The target was a proteasome subunit alpha from Armatimonadota, possibly one domain of a longer chain. Alpha subunits form the outer rings of the barrel-shaped proteasome, which degrades proteins. All structures and binding outcomes in these notes were computed; none was measured in an experiment.

Target sequence: MITPYDWQEGIGNRAQYIEGKLTQGSPVIAVSLDSGILIYTRRRQSRKIFEVYDRLAFSAVGQQSDVEALRSAAVEFAHQEGFNRSEQDVTIQRLVTALSGPVKKAFSDFSAAPLVSRSLFTEVNESPDTDQFYVLDYDGDYAVSHFSAVVAGTHEQAEAAVTQLQDFDRTLDAAAASEKLRELWKTATEGSDEESKLGDLIEEAMHVDRSTAKENRFRLLEFKS

The site lay mostly on helices, running from target Ala69 to Ala106, with nearby loop residues Asp109, Ala112 and Leu115. It mixed small and greasy residues (Ala73, Phe77, Ala98, Leu99, Pro102) with polar or charged ones (Glu76, Gln80, Asn84, Arg94, Lys105).

The binder was a nanobody, numbered sequentially along the chain shown.

Starting binder sequence: QVQLVESGGGPVEAGGSLRLSCAASGRTDDISTMAWFRQAPGKEREFLSVLLPALNYISIADSVKGRFTMSRDPAKITVYLQMNGLKPEDTAVYYCAASTRVLLSGYPFAGNYDDWGQGTQVTVSS

Co-folded model of the target and the binder:
Amino acid sequence: MITPYDWQEGIGNRAQYIEGKLTQGSPVIAVSLDSGILIYTRRRQSRKIFEVYDRLAFSAVGQQSDVEALRSAAVEFAHQEGFNRSEQDVTIQRLVTALSGPVKKAFSDFSAAPLVSRSLFTEVNESPDTDQFYVLDYDGDYAVSHFSAVVAGTHEQAEAAVTQLQDFDRTLDAAAASEKLRELWKTATEGSDEESKLGDLIEEAMHVDRSTAKENRFRLLEFKS
Amino acid sequence: QVQLVESGGGPVEAGGSLRLSCAASGRTDDISTMAWFRQAPGKEREFLSVLLPALNYISIADSVKGRFTMSRDPAKITVYLQMNGLKPEDTAVYYCAASTRVLLSGYPFAGNYDDWGQGTQVTVSS
Repeated sequence: MITPYDWQEGIGNRAQYIEGKLTQGSPVIAVSLDSGILIYTRRRQSRKIFEVYDRLAFSAVGQQSDVEALRSAAVEFAHQEGFNRSEQDVTIQRLVTALSGPVKKAFSDFSAAPLVSRSLFTEVNESPDTDQFYVLDYDGDYAVSHFSAVVAGTHEQAEAAVTQLQDFDRTLDAAAASEKLRELWKTATEGSDEESKLGDLIEEAMHVDRSTAKENRFRLLEFKS
Repeated sequence: QVQLVESGGGPVEAGGSLRLSCAASGRTDDISTMAWFRQAPGKEREFLSVLLPALNYISIADSVKGRFTMSRDPAKITVYLQMNGLKPEDTAVYYCAASTRVLLSGYPFAGNYDDWGQGTQVTVSS
């Protein structure tokens, strides 16, 4: 039998465990441009930025197996909704709401390991001010924003990075914008273990084009080392 | 290509308990959703519980919440249904089902499952 005290202590310990695993994660930065949404991060060998559906993209900080589980569930939900309803009905709100419950349940179930993931979903829309960014945390809680979002190993890193995006020049093309996000990433990780590993990390960025049809909407940027 | 075998059914007195097992064999690495259903005489199949292993997620239908629990053996693709406080209205054939898809919103619907066991009879006497 679990008492209210045991529950509160268990939830706190679980949160501390997950936060400890996340602190070394490489930030993911997303911003609205006039041309679409640009998503930037640095990674080891495995890709971190993925298409989910026509207007929807995904990235995360966390353990690779847990992040992959969330990505796979997101893609499955989107396909089921598109088949059962219509492609226009597959929205970021429906997707994140559907994932929130299972993620919350996984967090509160002491009989299994929690999902170590802090996820970023993006939806490109008609204009930068209608783009949507959802951050889904490991406890199933989520936040919605416009124009930009950041997921990082700590909330403090994410908040600092978002603050620096307030006056971002949205008229920049993807290549120029990615150079700005590269500098922001470096500033956000300054003095952390991630900075000491900079030479081992690979740049990854995706431009999600606002006007292009589905097949050409998602473009991975190329970087020279 | 997945074979599912239920066991553990049988007669039980009201208020009693049973533990059902579902052993999976074949291409078990492809299993992404497993569920328990039941079908009483003259009724439609009723969803009872689901496991989404990739998300460490288990959900129990409201009609049996508090009495039934679902669990798994992490070393094997075997799932269990622990049934406590059994009532005569729990009399049914109990089925295990599996899908290769992660059925996030579709898991209550029997039509979304590719593979089914033969079922095990549970009979609760008063």

In its modelled pose, CDR2 supplied Leu55 against target Ala69, Asn56 against Ala112 with a hydrogen bond to the backbone of Ala113, and Tyr57 against Pro102 and Lys105. CDR3 supplied Arg101, in a salt bridge with Glu76, Val102 against Ala73, Leu104 against Phe77, Ala98 and Leu99, and Ser105 against Phe77. Each round below began from the parent sequence, meaning the best design so far.

The opening round paired two mutations, Tyr57 to Phe in CDR2 and Tyr107 to Trp in CDR3. Tyr57 lay against target Pro102 and Lys105, while Tyr107 had no lasting contact. The double mutant was predicted to be damaging, and the parent sequence stayed as it was. The model could not place either new side chain reliably, so there were no contacts to explain the loss, and neither mutation could be blamed on its own.

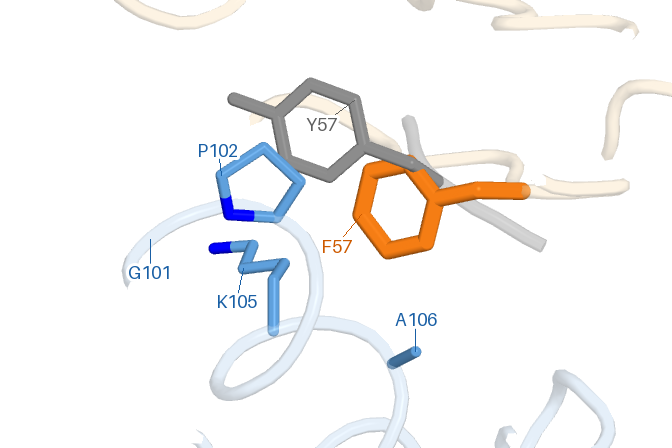
Tyr57 to Phe near target Pro102 and Lys105, with the old side chain in gray, the new one in orange and the target's residues in blue. Only one of the repeated predictions is pictured each time, with dashes for its possible hydrogen bonds; the text counts only contacts that most of the models share.

The next round combined Tyr57 to Phe with two CDR3 mutations, Val102 to Ile and Ser105 to Glu. In the parent sequence, Tyr57 met target Pro102 and Lys105, Val102 met Ala73, and Ser105 met Phe77. The triple mutant scored above the parent sequence and replaced it. Phe57 kept both of its predecessor's contacts, Ile102 touched Glu76 as well as Ala73, and Glu105 formed a salt bridge with Arg94 while resting on Ala98. Asn56 lost its contact with Ala112. The pairing of opposite charges at Glu105 and Arg94 probably contributed, though the round did not separate the three mutations.

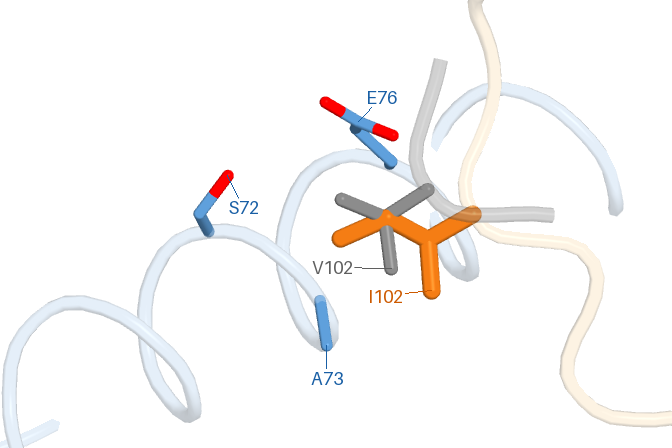
Val102 to Ile in CDR3, beside target Ala73 and Glu76.

Arg101 to Glu, in CDR3, was then tested alone. In the new parent's pose, Arg101 did little more than graze target Gln80. The modelled interaction got much stronger, and Glu101 was carried forward. The new side chain rested on Gln80 and hydrogen-bonded to Asn84, and the backbone of neighboring Ile102 gained a hydrogen bond to Gln80. A likely reason is that the acid suits these polar target side chains, although arginine can also form hydrogen bonds, so the contacts may not account for the full size of the gain.

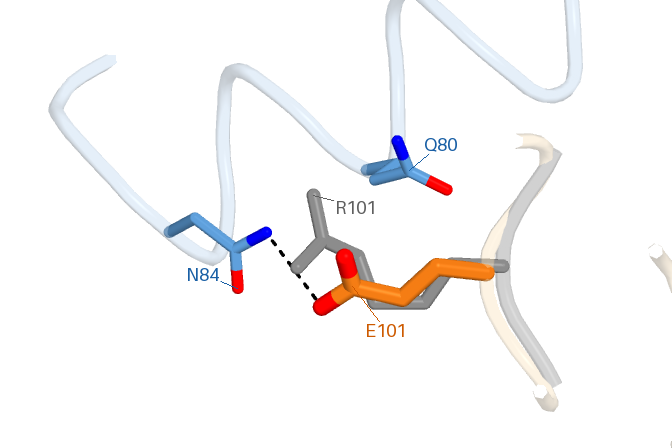
Arg101 to Glu in CDR3, beside target Gln80 and Asn84.

Glu105 to Ser followed, again alone. Glu105 held its salt bridge with target Arg94 and lay on Ala98. The mutation was predicted to be severely damaging, and the parent sequence kept Glu105. Ser105 touched Phe77 instead, and the whole pose shifted: Phe57 picked up Gly101, but Ser32 lost a hydrogen bond to Glu76, Ala54 its contact with Ala73, and Glu101 its contact with Gln80. Serine carries no charge to pair with Arg94, which probably explains much of the drop.

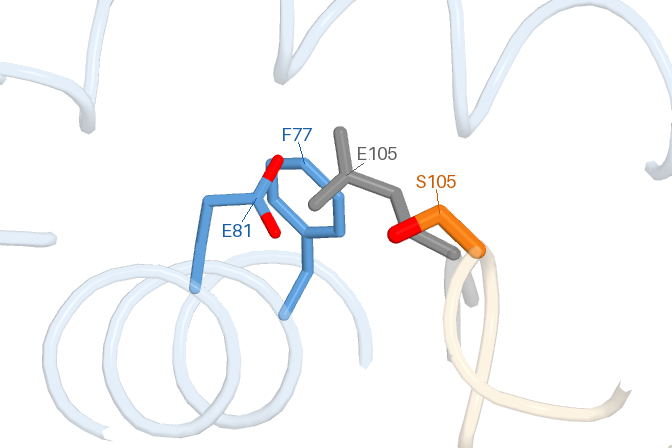
Glu105 to Ser in CDR3, with target Phe77 and Glu81 drawn.

Another round joined Leu55 to Ile and Ser59 to Gly, both in CDR2, with Thr100 to Ser in CDR3. Leu55 packed against target Leu70, Ala73 and Pro102; Ser59 made only slight contact with Lys105, and Thr100 none that lasted. The combination scored below the parent sequence and was dropped. Ile55 touched Ala69 and Leu70 but no longer Ala73 or Pro102, Gly59 touched nothing steadily, and Ser100 just brushed Glu76. The reduced nonpolar contact at position 55 may have mattered, but this round alone could not show it.

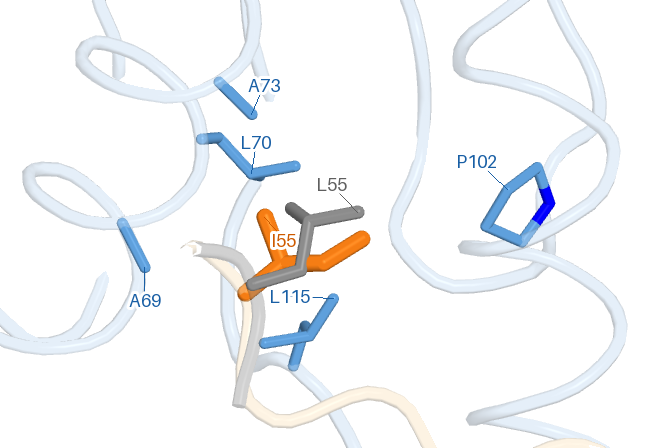
Leu55 to Ile in CDR2, among target Leu70, Ala73 and Pro102.

Two CDR3 mutations came next, Leu104 to Trp and Tyr107 to Asn. Leu104 sat among target Phe77, Ala98, Leu99 and Pro102, whereas Tyr107 had only a marginal contact with Lys105. Together they were expected to hurt badly, and the parent sequence was retained. The model gave no dependable placement for either new residue. Tryptophan may simply be too large for the space leucine filled, but the paired mutation at 107 leaves that unproven.

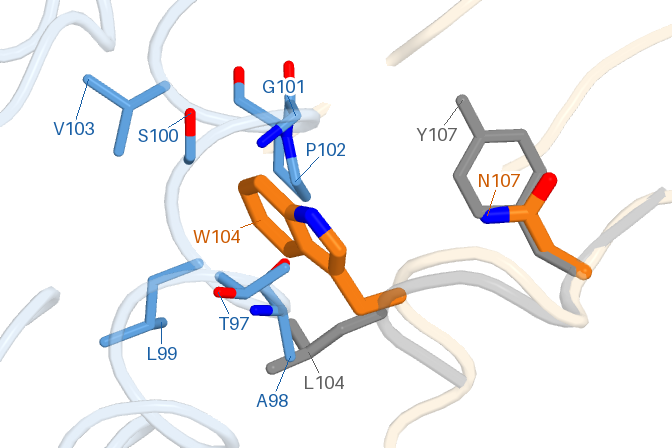
Leu104 to Trp and Tyr107 to Asn in CDR3, near target Ala98, Leu99 and Pro102.

Leu55 to Ile was then tried by itself, with Leu55 still touching target Leu70, Ala73 and Pro102. The modelled interaction got weaker, so leucine stayed. Ile55 met Ala69 and Leu70 only, and neighboring Ala54 lost Ala73. Both side chains are nonpolar and equal in size, so the difference probably lies in their shape. This round showed that the isoleucine mutation was enough to cause a predicted loss without any partner.

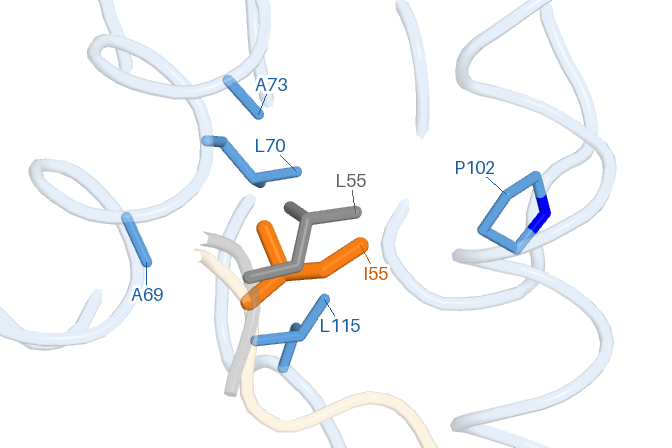
Leu55 to Ile in CDR2 as a single mutation, with target Leu70, Ala73 and Pro102.

Phe57 to Leu, in CDR2, was also a single mutation. Phe57 lay on target Pro102, Lys105 and Ala106. The change was predicted to be tolerated, scoring level with the parent sequence, which was left unchanged. Leu57 kept Pro102 and Ala106 but gave up Lys105. Either nonpolar side chain seems able to cover this patch, and an aromatic ring does not appear to be essential.

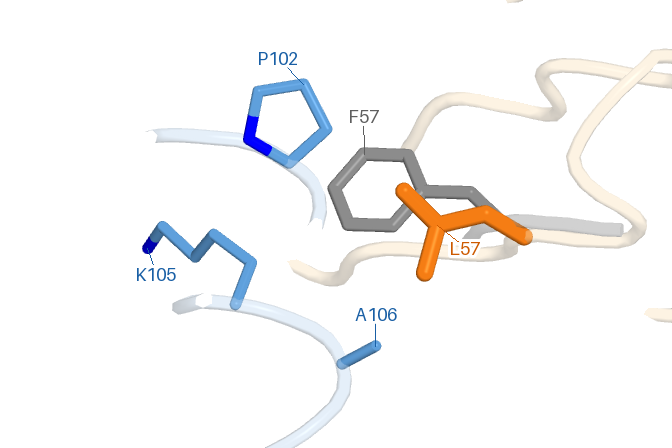
Phe57 to Leu in CDR2, over target Pro102, Lys105 and Ala106.

A wider round changed Ser32 to Tyr in CDR1, Ser59 to Lys in CDR2 and Glu101 to Trp in CDR3. Ser32 hydrogen-bonded to target Glu76, Ser59 skimmed Lys105, and Glu101 contacted Gln80 and hydrogen-bonded to Asn84. The triple mutant scored far below the parent sequence and was set aside. None of the three new side chains had a trustworthy position. Replacing an acid with a bulky, mostly nonpolar ring beside Gln80 and Asn84 is a plausible problem, but the three effects could not be separated.

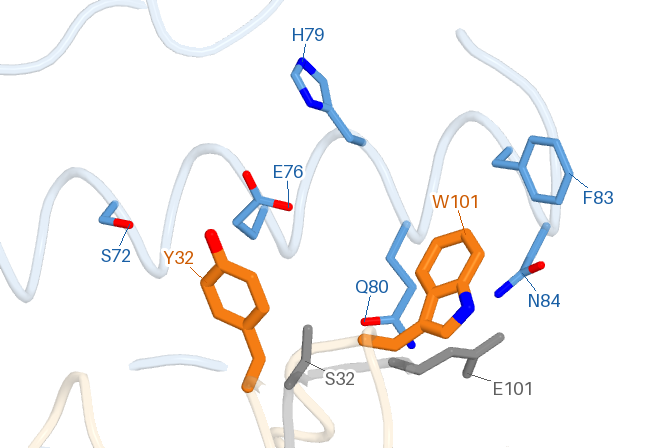
Ser32 to Tyr and Glu101 to Trp, near target Glu76, Gln80 and Asn84.

Two neighboring CDR2 residues were changed together, Pro53 to Ile and Ala54 to Leu. Pro53 had no steady contact, and Ala54 touched target Ala73. The pair was predicted to be advantageous and became part of the parent sequence. Leu54 reached Ser72, Ala73 and Glu76, while Ile53 still touched nothing steadily. Leu52 gained Pro102, and Ser32 lost its hydrogen bond to Glu76. The larger nonpolar side chain at 54 is the likelier source of the gain, though Ile53 was never tested apart from it.

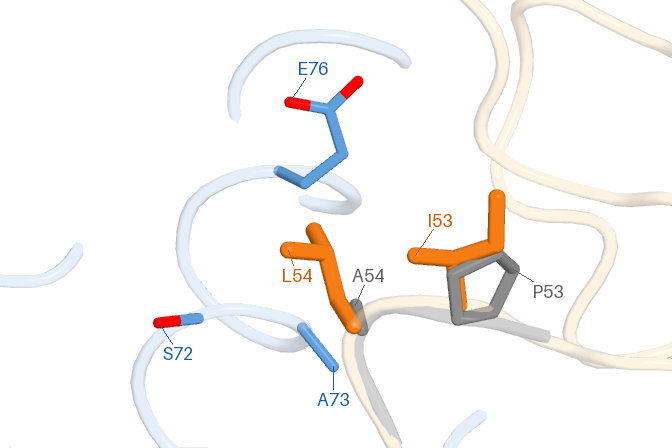
Pro53 to Ile and Ala54 to Leu in CDR2, beside target Ser72, Ala73 and Glu76.

The following round changed Leu54 to Ala, Leu55 to Gln and, in CDR3, Ile102 to Val. Leu54 covered target Ser72, Ala73 and Glu76; Leu55 covered Leu70 and Ala73; Ile102 touched Ala73, Glu76 and Phe77, with a backbone hydrogen bond to Gln80. This set was predicted to be highly damaging, and none of it was kept. The model lost confidence in where all three residues sat. Each mutation made a contact residue smaller or more polar, which probably weakened the nonpolar packing, but their shares remain unknown.

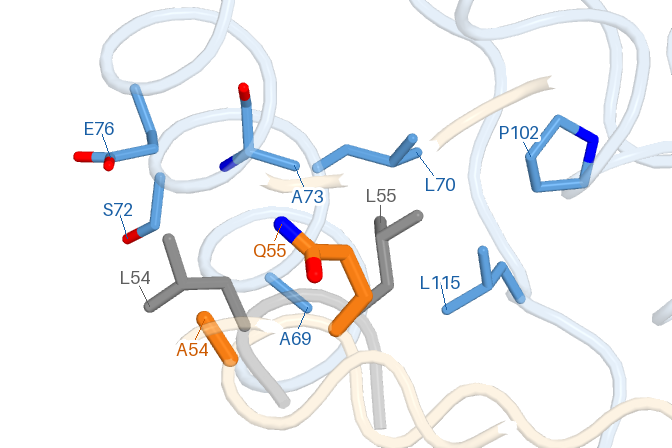
Leu54 to Ala and Leu55 to Gln in CDR2, near target Leu70, Ser72, Ala73 and Glu76.

Ser32 to Gly, Phe57 to Tyr and Glu105 to Ala were then combined. Ser32 had only a faint contact with target Glu76, Phe57 lay on Pro102, Lys105 and Ala106, and Glu105 kept its salt bridge with Arg94 and its contact with Ala98. The modelled interaction became far weaker, and the parent sequence stood. No new side chain could be placed with confidence. Losing the charge opposite Arg94 is a reasonable suspect, in line with the earlier serine mutation there, but the other two changes may have added to the harm.

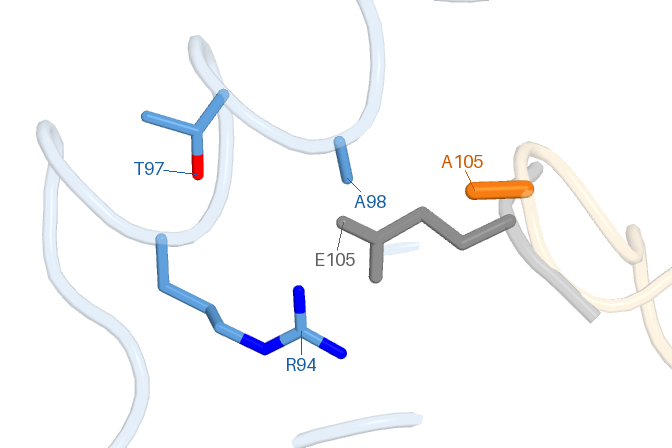
Glu105 to Ala in CDR3, near target Arg94 and Ala98.

Ser99 to Ala, in CDR3, concerned a residue with no steady target contact. It scored about level with the parent sequence, which kept its serine. Ala99 made no steady contact either, so a near-neutral result is unsurprising.

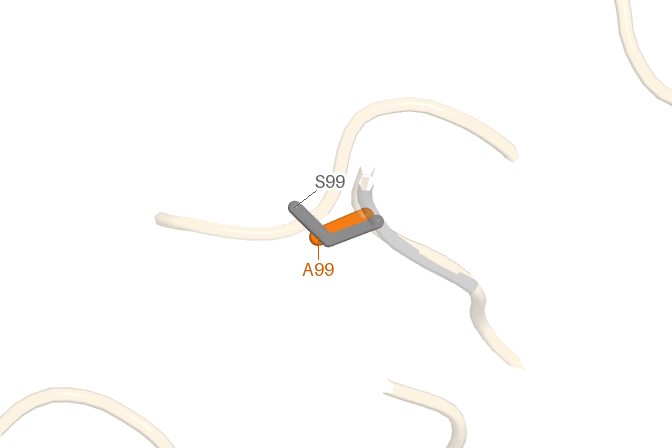
Ser99 to Ala in CDR3, with no target residue close enough to be drawn.

Another round put three mutations into CDR2: Leu54 to His, Leu55 to Ile and Phe57 to Leu. Leu54 touched target Ser72, Ala73 and Glu76, Leu55 touched Leu70 and Ala73, and Phe57 touched Pro102, Lys105 and Ala106. The set was expected to hurt, and the parent sequence did not change. His54 hydrogen-bonded to Ser72 and kept Ala73 and Glu76, Ile55 moved to Ala69 and Leu115, and Leu57 kept all three contacts. Elsewhere, Lys65 lost a salt bridge with Asp109. Ile55 is a likely contributor, since it scored worse alone in an earlier parent, but the effect of His54 was not isolated.

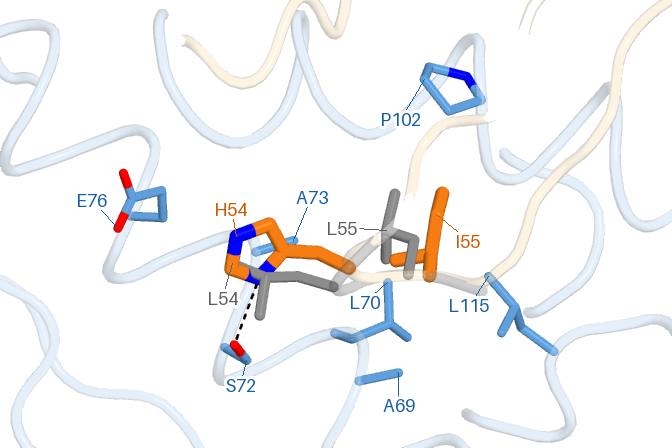
Leu54 to His and Leu55 to Ile in CDR2, among target Leu70, Ser72, Ala73 and Glu76.

The best design overall was therefore the parent sequence left standing after these rounds. It carried Ile53, Leu54, Phe57, Glu101, Ile102 and Glu105, and was predicted to be far better than the starting binder.

Best binder sequence: QVQLVESGGGPVEAGGSLRLSCAASGRTDDISTMAWFRQAPGKEREFLSVLLILLNFISIADSVKGRFTMSRDPAKITVYLQMNGLKPEDTAVYYCAASTEILLEGYPFAGNYDDWGQGTQVTVSS

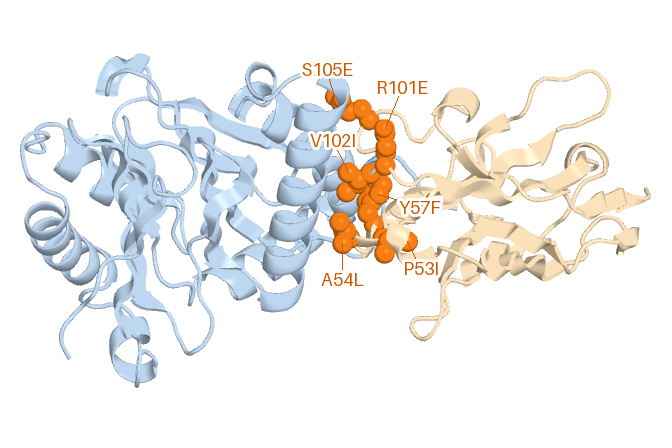
The whole final complex, with the target in pale blue, the binder in pale orange and the side chains that differ from the start shown as orange spheres.

Taken together, the predictions favor a binder that pairs a nonpolar core with well-placed acids. The clearest evidence is for Glu105 opposite target Arg94, where serine alone was very costly, and for Glu101 beside Gln80 and Asn84, where it far outscored arginine. Leu55 is favored over isoleucine against Leu70 and Ala73. Position 57 needs a nonpolar side chain over Pro102 and Ala106, and phenylalanine and leucine looked equivalent there. Leu54, Ile102 and Leu104 appear to suit the greasy surface around Ala73, Phe77 and Leu99, but their alternatives were tested only in combination, so those preferences are less certain. Leu52 on Pro102 and Lys65 paired with Asp109 also belong to the final modelled interface, though neither was varied. The predictions advise against removing the acid at 105 and against swapping Leu55 for isoleucine. They also urge caution with tryptophan at 101 or 104, and with shrinking or adding polarity to several of the CDR2 and CDR3 contact residues at once.